The target was a STAS/SEC14 domain-containing protein from Leeuwenhoekiella, and the sequence used may represent a single domain of it.

Target sequence: MNPLKTIKLDFCVLNFYDTFVISEVNEGVNVSKEHIAKAHQTIVDFFGSNTYYGYISLRINDYNVDPTDYLSCPFYDHITGMAIVSDKAIKRETANFERAFFKKSLEVFYTVEEAVNWITTLPTENLNKKADL

The binder was a nanobody of 122 residues, numbered sequentially rather than by an antibody convention.

Starting sequence: QVQLQESGGGLVQAGGSLRLSCAASGSISSFDFMGWYRQAPGKEREFVATITTDGLTYYADSVKGRFTISRDNAKNTVYLQMNSLKPEDTAVYYCAVIKLDYSSPNGADRYWGQGTQVTVSS

Co-folded model of the target and the binder:
Amino acid sequence: MNPLKTIKLDFCVLNFYDTFVISEVNEGVNVSKEHIAKAHQTIVDFFGSNTYYGYISLRINDYNVDPTDYLSCPFYDHITGMAIVSDKAIKRETANFERAFFKKSLEVFYTVEEAVNWITTLPTENLNKKADL
Amino acid sequence: QVQLQESGGGLVQAGGSLRLSCAASGSISSFDFMGWYRQAPGKEREFVATITTDGLTYYADSVKGRFTISRDNAKNTVYLQMNSLKPEDTAVYYCAVIKLDYSSPNGADRYWGQGTQVTVSS
């Protein structure tokens, strides 16, 4: 599967598809509010400020993130759901913390293919049409 | 008004252990998260660990398996047990309490302690 666009930031890689984005944070990054804001703005520039999209977090690298920074970020208001992908059981188990506080659909997968199949089933049509009004 | 009092910092040799404590007091009766952050000289403050009132925990990957966060809800106190300490763990450690509030400009109200120094010598 080929993305429509790939944007490499100094802390992550963003692969864009028609209705979702795959995010992979680089090894060893201490993710800050500024990193989250830059990733968010980059995604908004691609999809448009009134567009909803799916978010796939590909967690193959170790990195530090404050979950309260992204759980409190308005970034969550624009996603239809979040898929977390890891082949490591411990990373999938820590997603339970995020599930407890995430207001939209959140699911955990072994593979990117499984995550893509799920994320594309989420309803985006009505939300995006209302954003045009 | 919320006040945070940290204790337990100090100097320790690499491989050693320390236990930090932070007691929260004041007008806010509950928090969604209590947690620990650290700031090394010349670096940005970084996340270490957080815990919910129900006991769910989340750790930075750099400390997972070495640090353990816990809380005593009756005392509004959070603890950080730090084992297998490394020189790169040297920092000022800050306690924080966080109440999610999506009506606030930042999506949360955050309250910070004054910090306690942890120094790990090699």

The site comprised the target's N61 to S72 stretch and a helical face bearing F97 and F101, with K33 nearby. Initially, the nanobody's CDR1 and CDR2 covered the two phenylalanines, its framework lay along target Y63 to P67, and CDR3 reached target T68 to S72. All structures were generated by modelling, and all effects on binding were predicted from those interfaces rather than measured.

## Mutant 1: F33Y and T50Q

Combining F33Y in CDR1 with T50Q in CDR2 was predicted to be very harmful. Both original residues had rested against target F97, with F33 also reaching target T68 and F101. The mutant could not be placed reliably. Larger, more polar side chains may have suited this hydrophobic patch poorly.

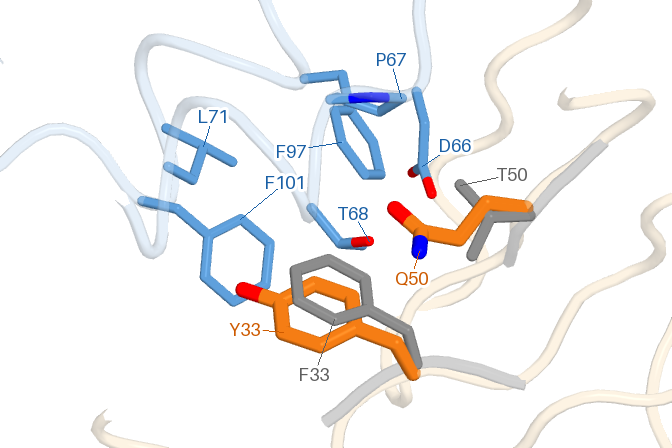
F33Y and T50Q laid onto the earlier pose near target T68, F97 and F101, with old side chains gray, new ones orange and target residues blue. The close-ups each come from a single predicted structure, whose polar contacts are dashed; only those that persist from model to model count as bonds in the text.

## Mutant 2: Y58F and G107Y

The pairing of Y58F in CDR2 with G107Y in CDR3 was predicted to be harmful. Y58 had lain against target P67 and F97, while G107 grazed target S72. No dependable binding mode emerged. A bulky ring replacing glycine could have distorted the loop, although the two mutations were not separated.

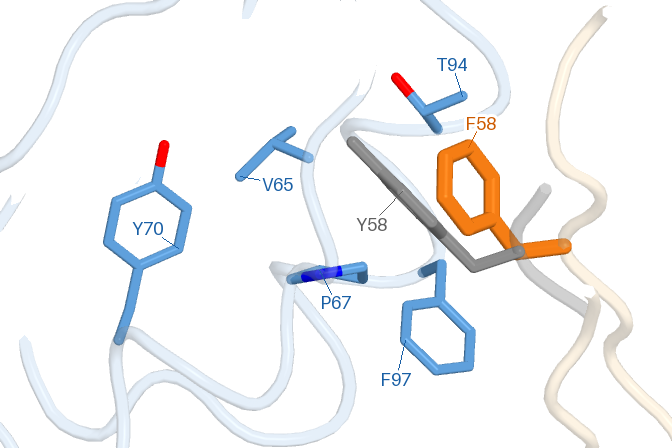
Y58F beside target V65, P67, Y70, T94 and F97.

## Mutant 3: T52Q and R110Y

A strongly harmful effect was predicted for T52Q in CDR2 with R110Y in CDR3. T52 had touched target F97 and F101, and R110 had formed a salt bridge with target D69 and hydrogen bonds to T68 and S72. The modelled complex was uncertain, perhaps because tyrosine removed the charge or glutamine crowded the aromatic patch.

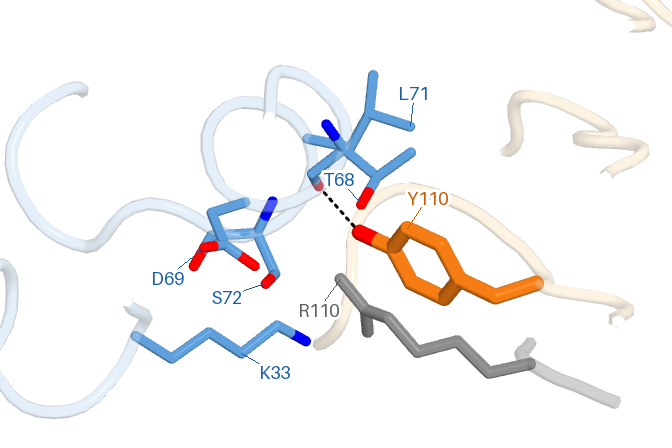
R110Y near target K33, T68, D69 and S72.

## Mutant 4: Y102F and A108L

Two CDR3 mutations, Y102F and A108L, were together predicted to be very harmful. The Y102 hydroxyl had bonded to the backbone of target L71, and A108 had only skimmed target S72. Without a trustworthy pose, the missing hydroxyl and the added bulk both remained possible causes.

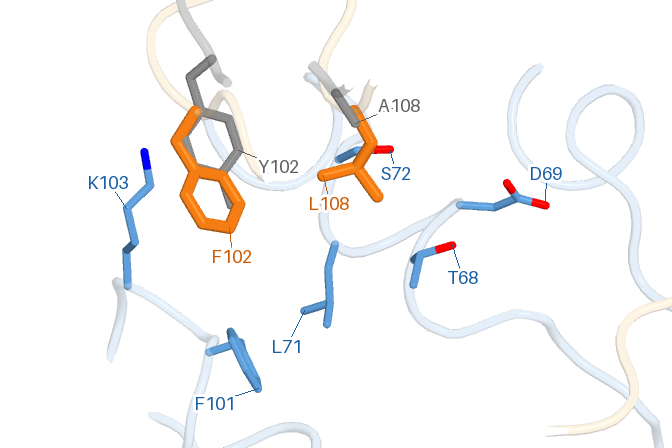
Y102F and A108L laid onto the earlier pose near target T68, L71 and S72.

## Mutant 5: L56E and R110P

Introducing L56E in CDR2 alongside R110P was predicted to be severely harmful. The mutant had no well-defined placement. Glutamate put a charge where leucine had covered target F97, while proline could not pair with target D69 and would restrict the backbone. Either could have been responsible.

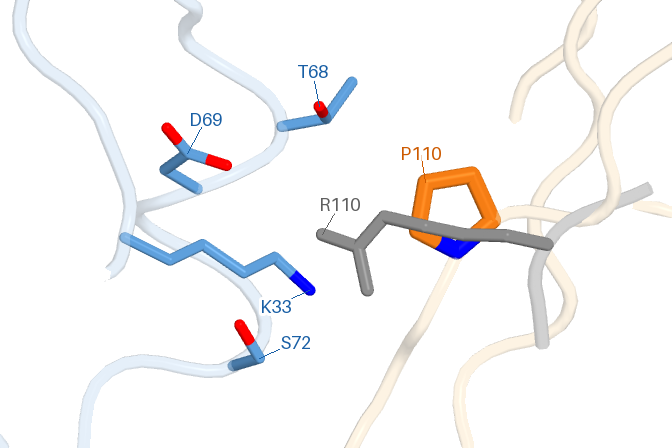
R110P near target K33, T68, D69 and S72.

## Mutant 6: L100I and R110K

The CDR3 mutations L100I and R110K were predicted to be very helpful, and this mutant became the current lead. I100, like the leucine, made only glancing contact. K110 kept the salt bridge to target D69, added one to D66 and hydrogen-bonded to T68. Elsewhere, binder Y58 reached target E98, while binder Y102 and G107 bonded to the target's F101 backbone and S72, respectively. Lysine plausibly fitted the acidic pair better than arginine, but isoleucine may also have helped shape the loop.

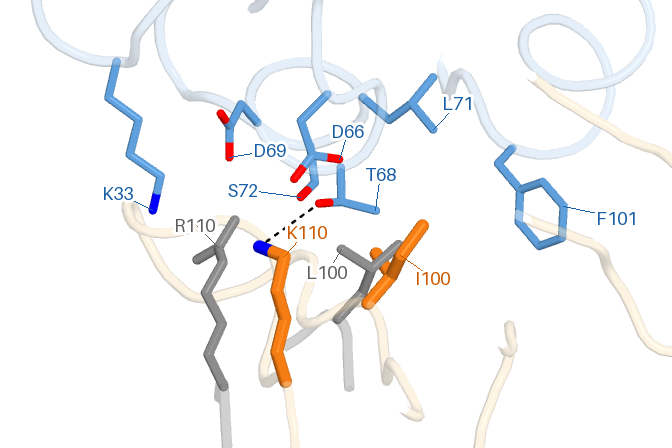
R110K and L100I near target D66, T68, D69, L71 and F101.

## Mutant 7: D101S and S104P

D101S with S104P, both in CDR3, was predicted to be harmless, bringing no clear gain, and neither was retained. Both original residues had merely brushed target S72. S101 still did so, P104 made no lasting contact, and binder N106 gained a hydrogen bond to the S72 backbone. Their peripheral location probably explained the tolerance.

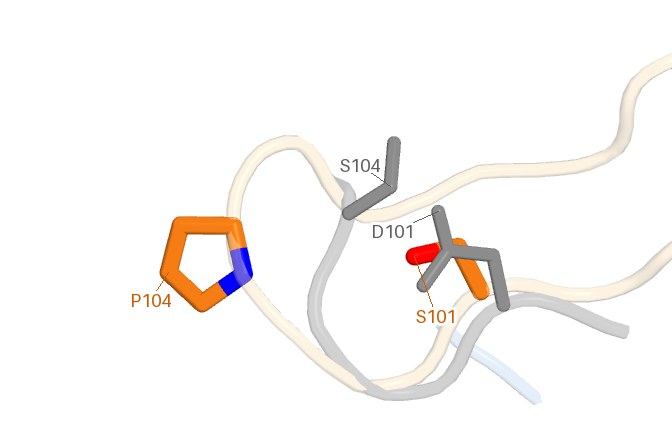
D101S and S104P, with no target residue close enough to be drawn.

## Mutant 8: Y102E and S104N

Relative to the current lead, Y102E with S104N was predicted to be harmful. Y102 had rested on target S72 and K103 and bonded to the F101 backbone, whereas neither new residue engaged the target consistently. Binder G107 also lost its bond to S72. A new hydrogen bond from binder Y58 to target E98 apparently did not compensate.

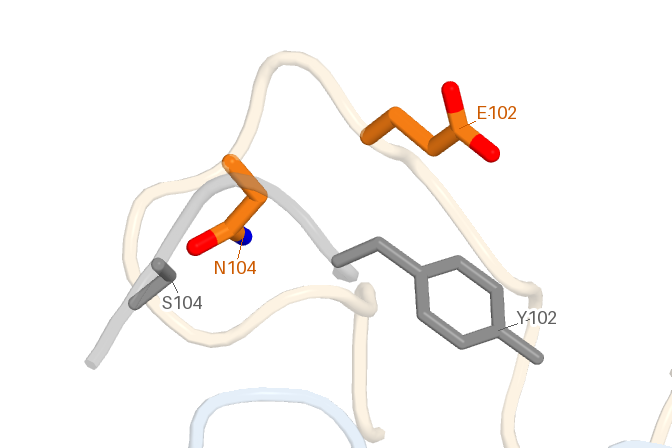
Y102E and S104N, with the old binder laid onto the new pose and no target residue within drawing range.

## Mutant 9: Y102F

On its own, Y102F was predicted to be harmful. Phenylalanine could not reproduce the hydrogen bond to the backbone of target F101, and its ring only grazed target L71 and K103. Because the hydroxyl was the sole difference, it most likely served to hold the ring against the target.

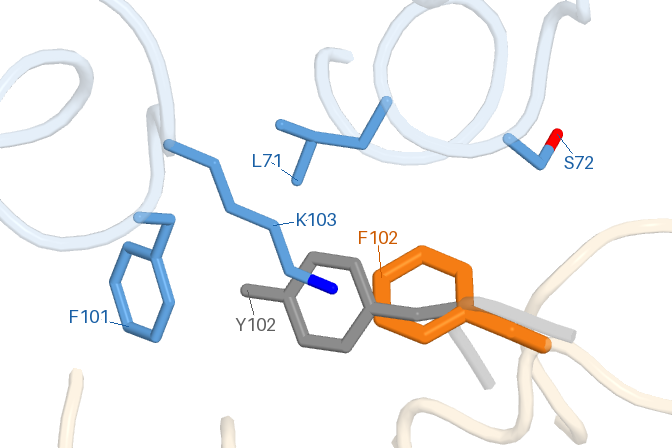
Y102F near target L71, S72, F101 and K103.

## Mutant 10: N106E and A108H

The prediction for N106E with A108H, both in CDR3, was harmful. E106 formed a salt bridge with target K33, where asparagine had made a backbone hydrogen bond, and H108 settled against target T68 and L71. However, binder K110 lost its salt bridge to target D69, and binder Y102 and G107 lost their hold on target S72. The new contacts seemed to cost more valuable ones.

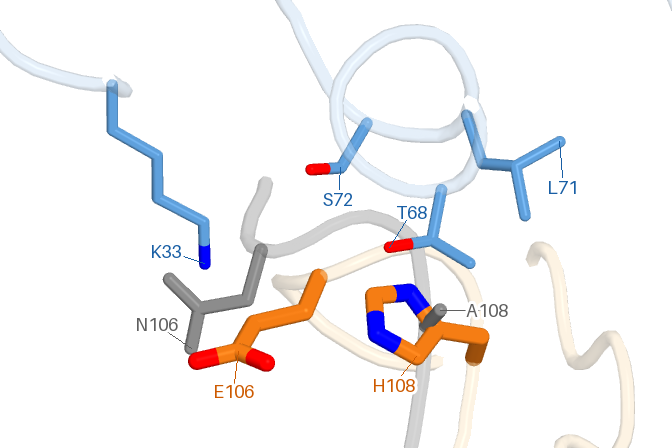
N106E and A108H near target K33, T68, L71 and S72.

## Mutant 11: F33W and T50S

F33W together with T50S was predicted to be highly harmful. Both original residues had contacted target F97, and the mutant yielded no credible complex. Tryptophan may have been too large for the space between target T68 and F101, or serine may have left F97 less well covered.

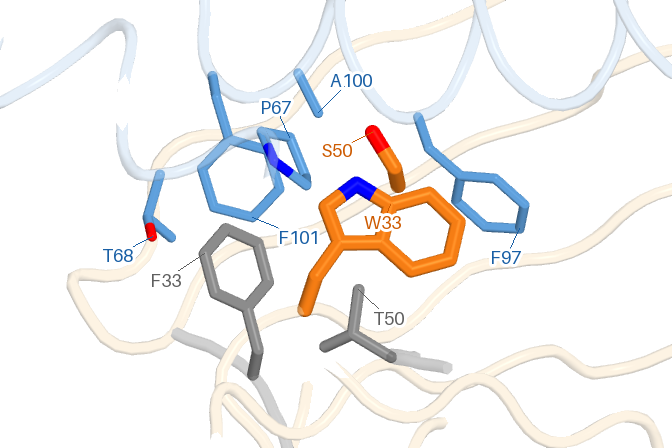
F33W and T50S near target T68, F97 and F101.

## Mutant 12: D32V

The single CDR1 mutation D32V was predicted to be very harmful. D32 had made only marginal contact with target F101, yet the mutant could not be positioned with confidence. The contacts did not explain this, although the aspartate may have supported the loop carrying binder F33.

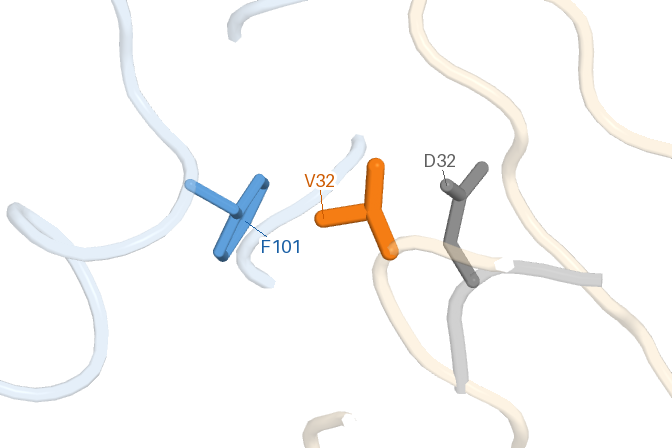
D32V beside target F101.

## Mutant 13: Y102G and N106D

Y102G combined with N106D was predicted to be harmful. Glycine gave up the tyrosine's contacts, while D106 formed a salt bridge with target K33. As in mutant 10, the bonds from binder K110 to target D69 and from binder G107 to target S72 disappeared. An acidic residue at 106 may have pulled CDR3 out of position, though it was never tested alone.

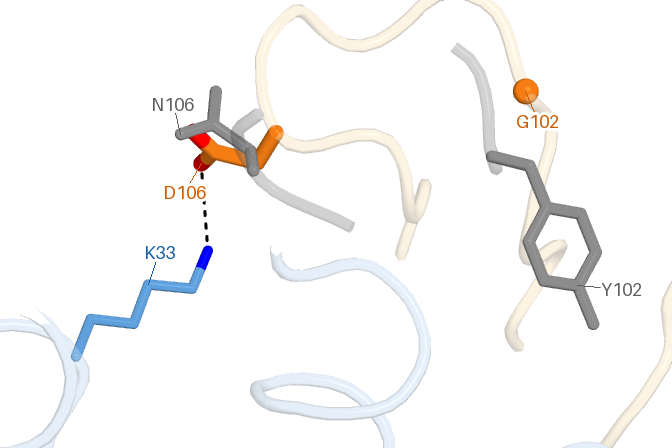
Y102G and N106D near target K33, with the old binder laid onto the new pose.

## Mutant 14: T52S

T52S alone was predicted to be helpful and was incorporated into the current lead. Threonine had touched target F97 and F101, whereas serine touched only F101. Binder L56 also left F97, and binder K110 lost its hydrogen bond to target T68. These losses did not account for the gain, but removing a methyl group may have eased crowding.

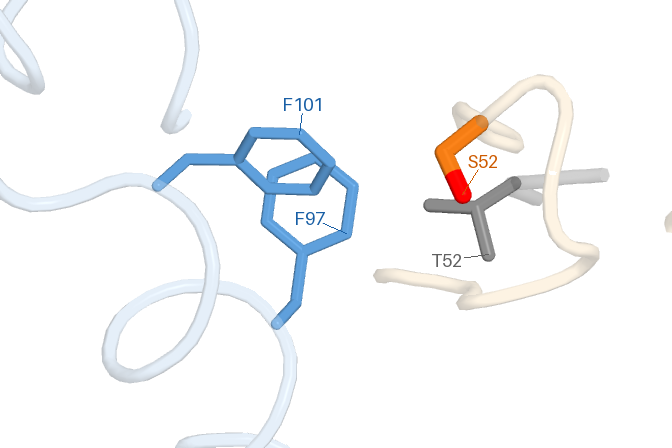
T52S beside target F97 and F101.

## Mutant 15: F33V and G107A

For F33V with G107A, the predicted effect was very harmful. V33 still touched target T68 and F101 but no longer reached F97, and A107 grazed target K103 instead of T68 and S72. The nanobody shifted, gaining some CDR contacts while losing framework contacts with target D62 and N64. The missing ring or a less flexible CDR3 could have caused the movement.

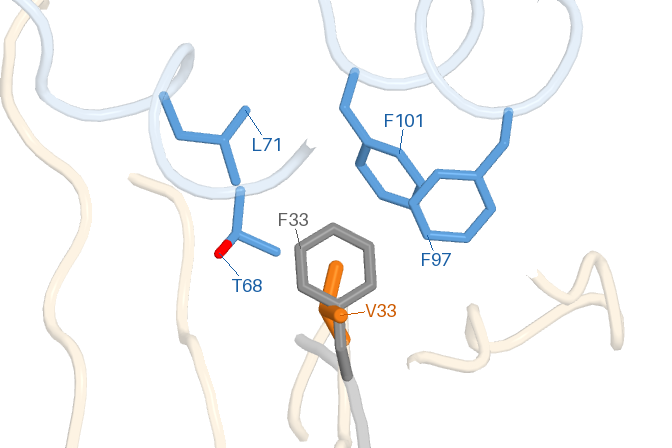
F33V near target T68, L71, F97 and F101.

## Mutant 16: Y58F and N106S

Y58F paired with N106S was predicted to be helpful, and both entered the current lead. F58 kept the tyrosine's contacts with target V65, P67, F97 and E98 and added T94. S106 made a backbone hydrogen bond to target K33, which N106 had only brushed in the preceding lead. Either could have contributed, and the result suggested that G107Y had been the main liability in mutant 2.

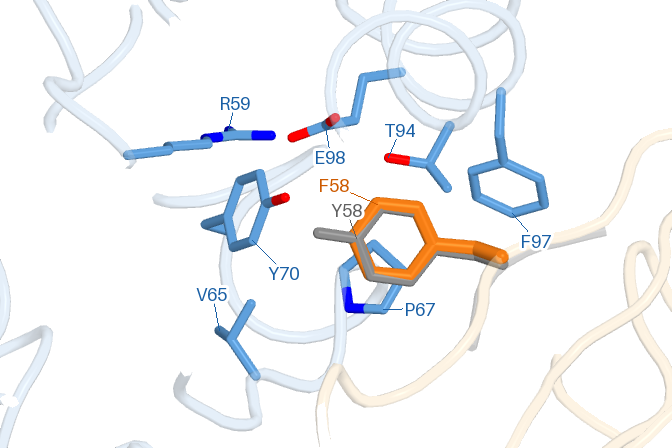
Y58F among target V65, P67, T94, F97 and E98.

## Mutant 17: S52T and F58Y

The two reversions S52T and F58Y were predicted to be harmful. T52 regained target F97 and Y58 hydrogen-bonded to target Y70, while binder F33 lost contact with target L71. The added contacts brought no net benefit, which agreed with the earlier preference for serine at 52 and left the separate effect of position 58 unresolved.

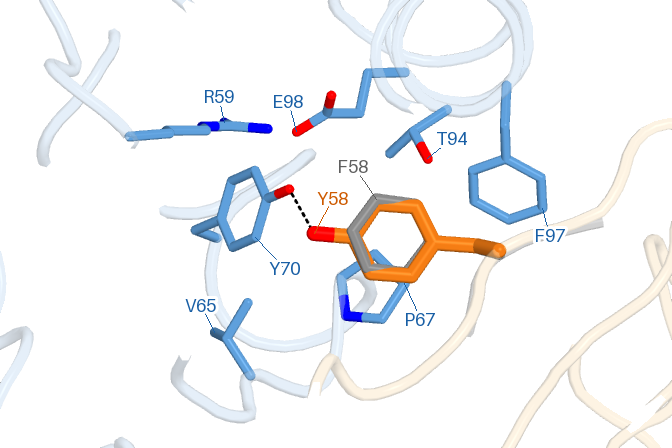
F58Y near target P67, Y70, T94 and F97.

## What the predictions favored

Mutant 16 was the best design overall. It carried T52S, Y58F, L100I, N106S and R110K, and was predicted, with a confidently modelled interface, to bind far better than the starting nanobody.

Final sequence: QVQLQESGGGLVQAGGSLRLSCAASGSISSFDFMGWYRQAPGKEREFVATISTDGLTFYADSVKGRFTISRDNAKNTVYLQMNSLKPEDTAVYYCAVIKIDYSSPSGADKYWGQGTQVTVSS

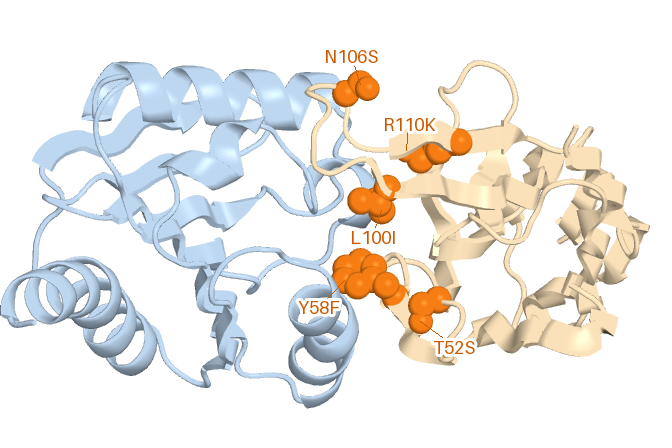
The final complex, with the target pale blue, the binder pale orange and side chains that differ from the start as orange spheres.

The predictions favored close-fitting cover of target F97 and F101, with phenylalanine at binder positions 33 and 58 and a small serine at 52, flanked by T50 and L56. In CDR3, they favored lysine at 110 facing target D66 and D69, accompanied by I100, and tyrosine at 102 for its hydroxyl bond to the target backbone. Small residues at 106 to 108 accompanied contacts with target K33, T68 and S72. Framework residues Y37, F47 and D61 engaged target D66, P67 and K91, respectively, but were never varied.

The clearest changes to avoid, each predicted to be harmful alone, were D32V and Y102F. Paired mutations also argued, less directly, against replacing binder F33 or G107, enlarging 108, placing an acid at 106 or removing the positive charge at 110. Overall, the modelled site favored small adjustments that preserved the existing polar bonds over bulkier side chains or additional contacts for their own sake.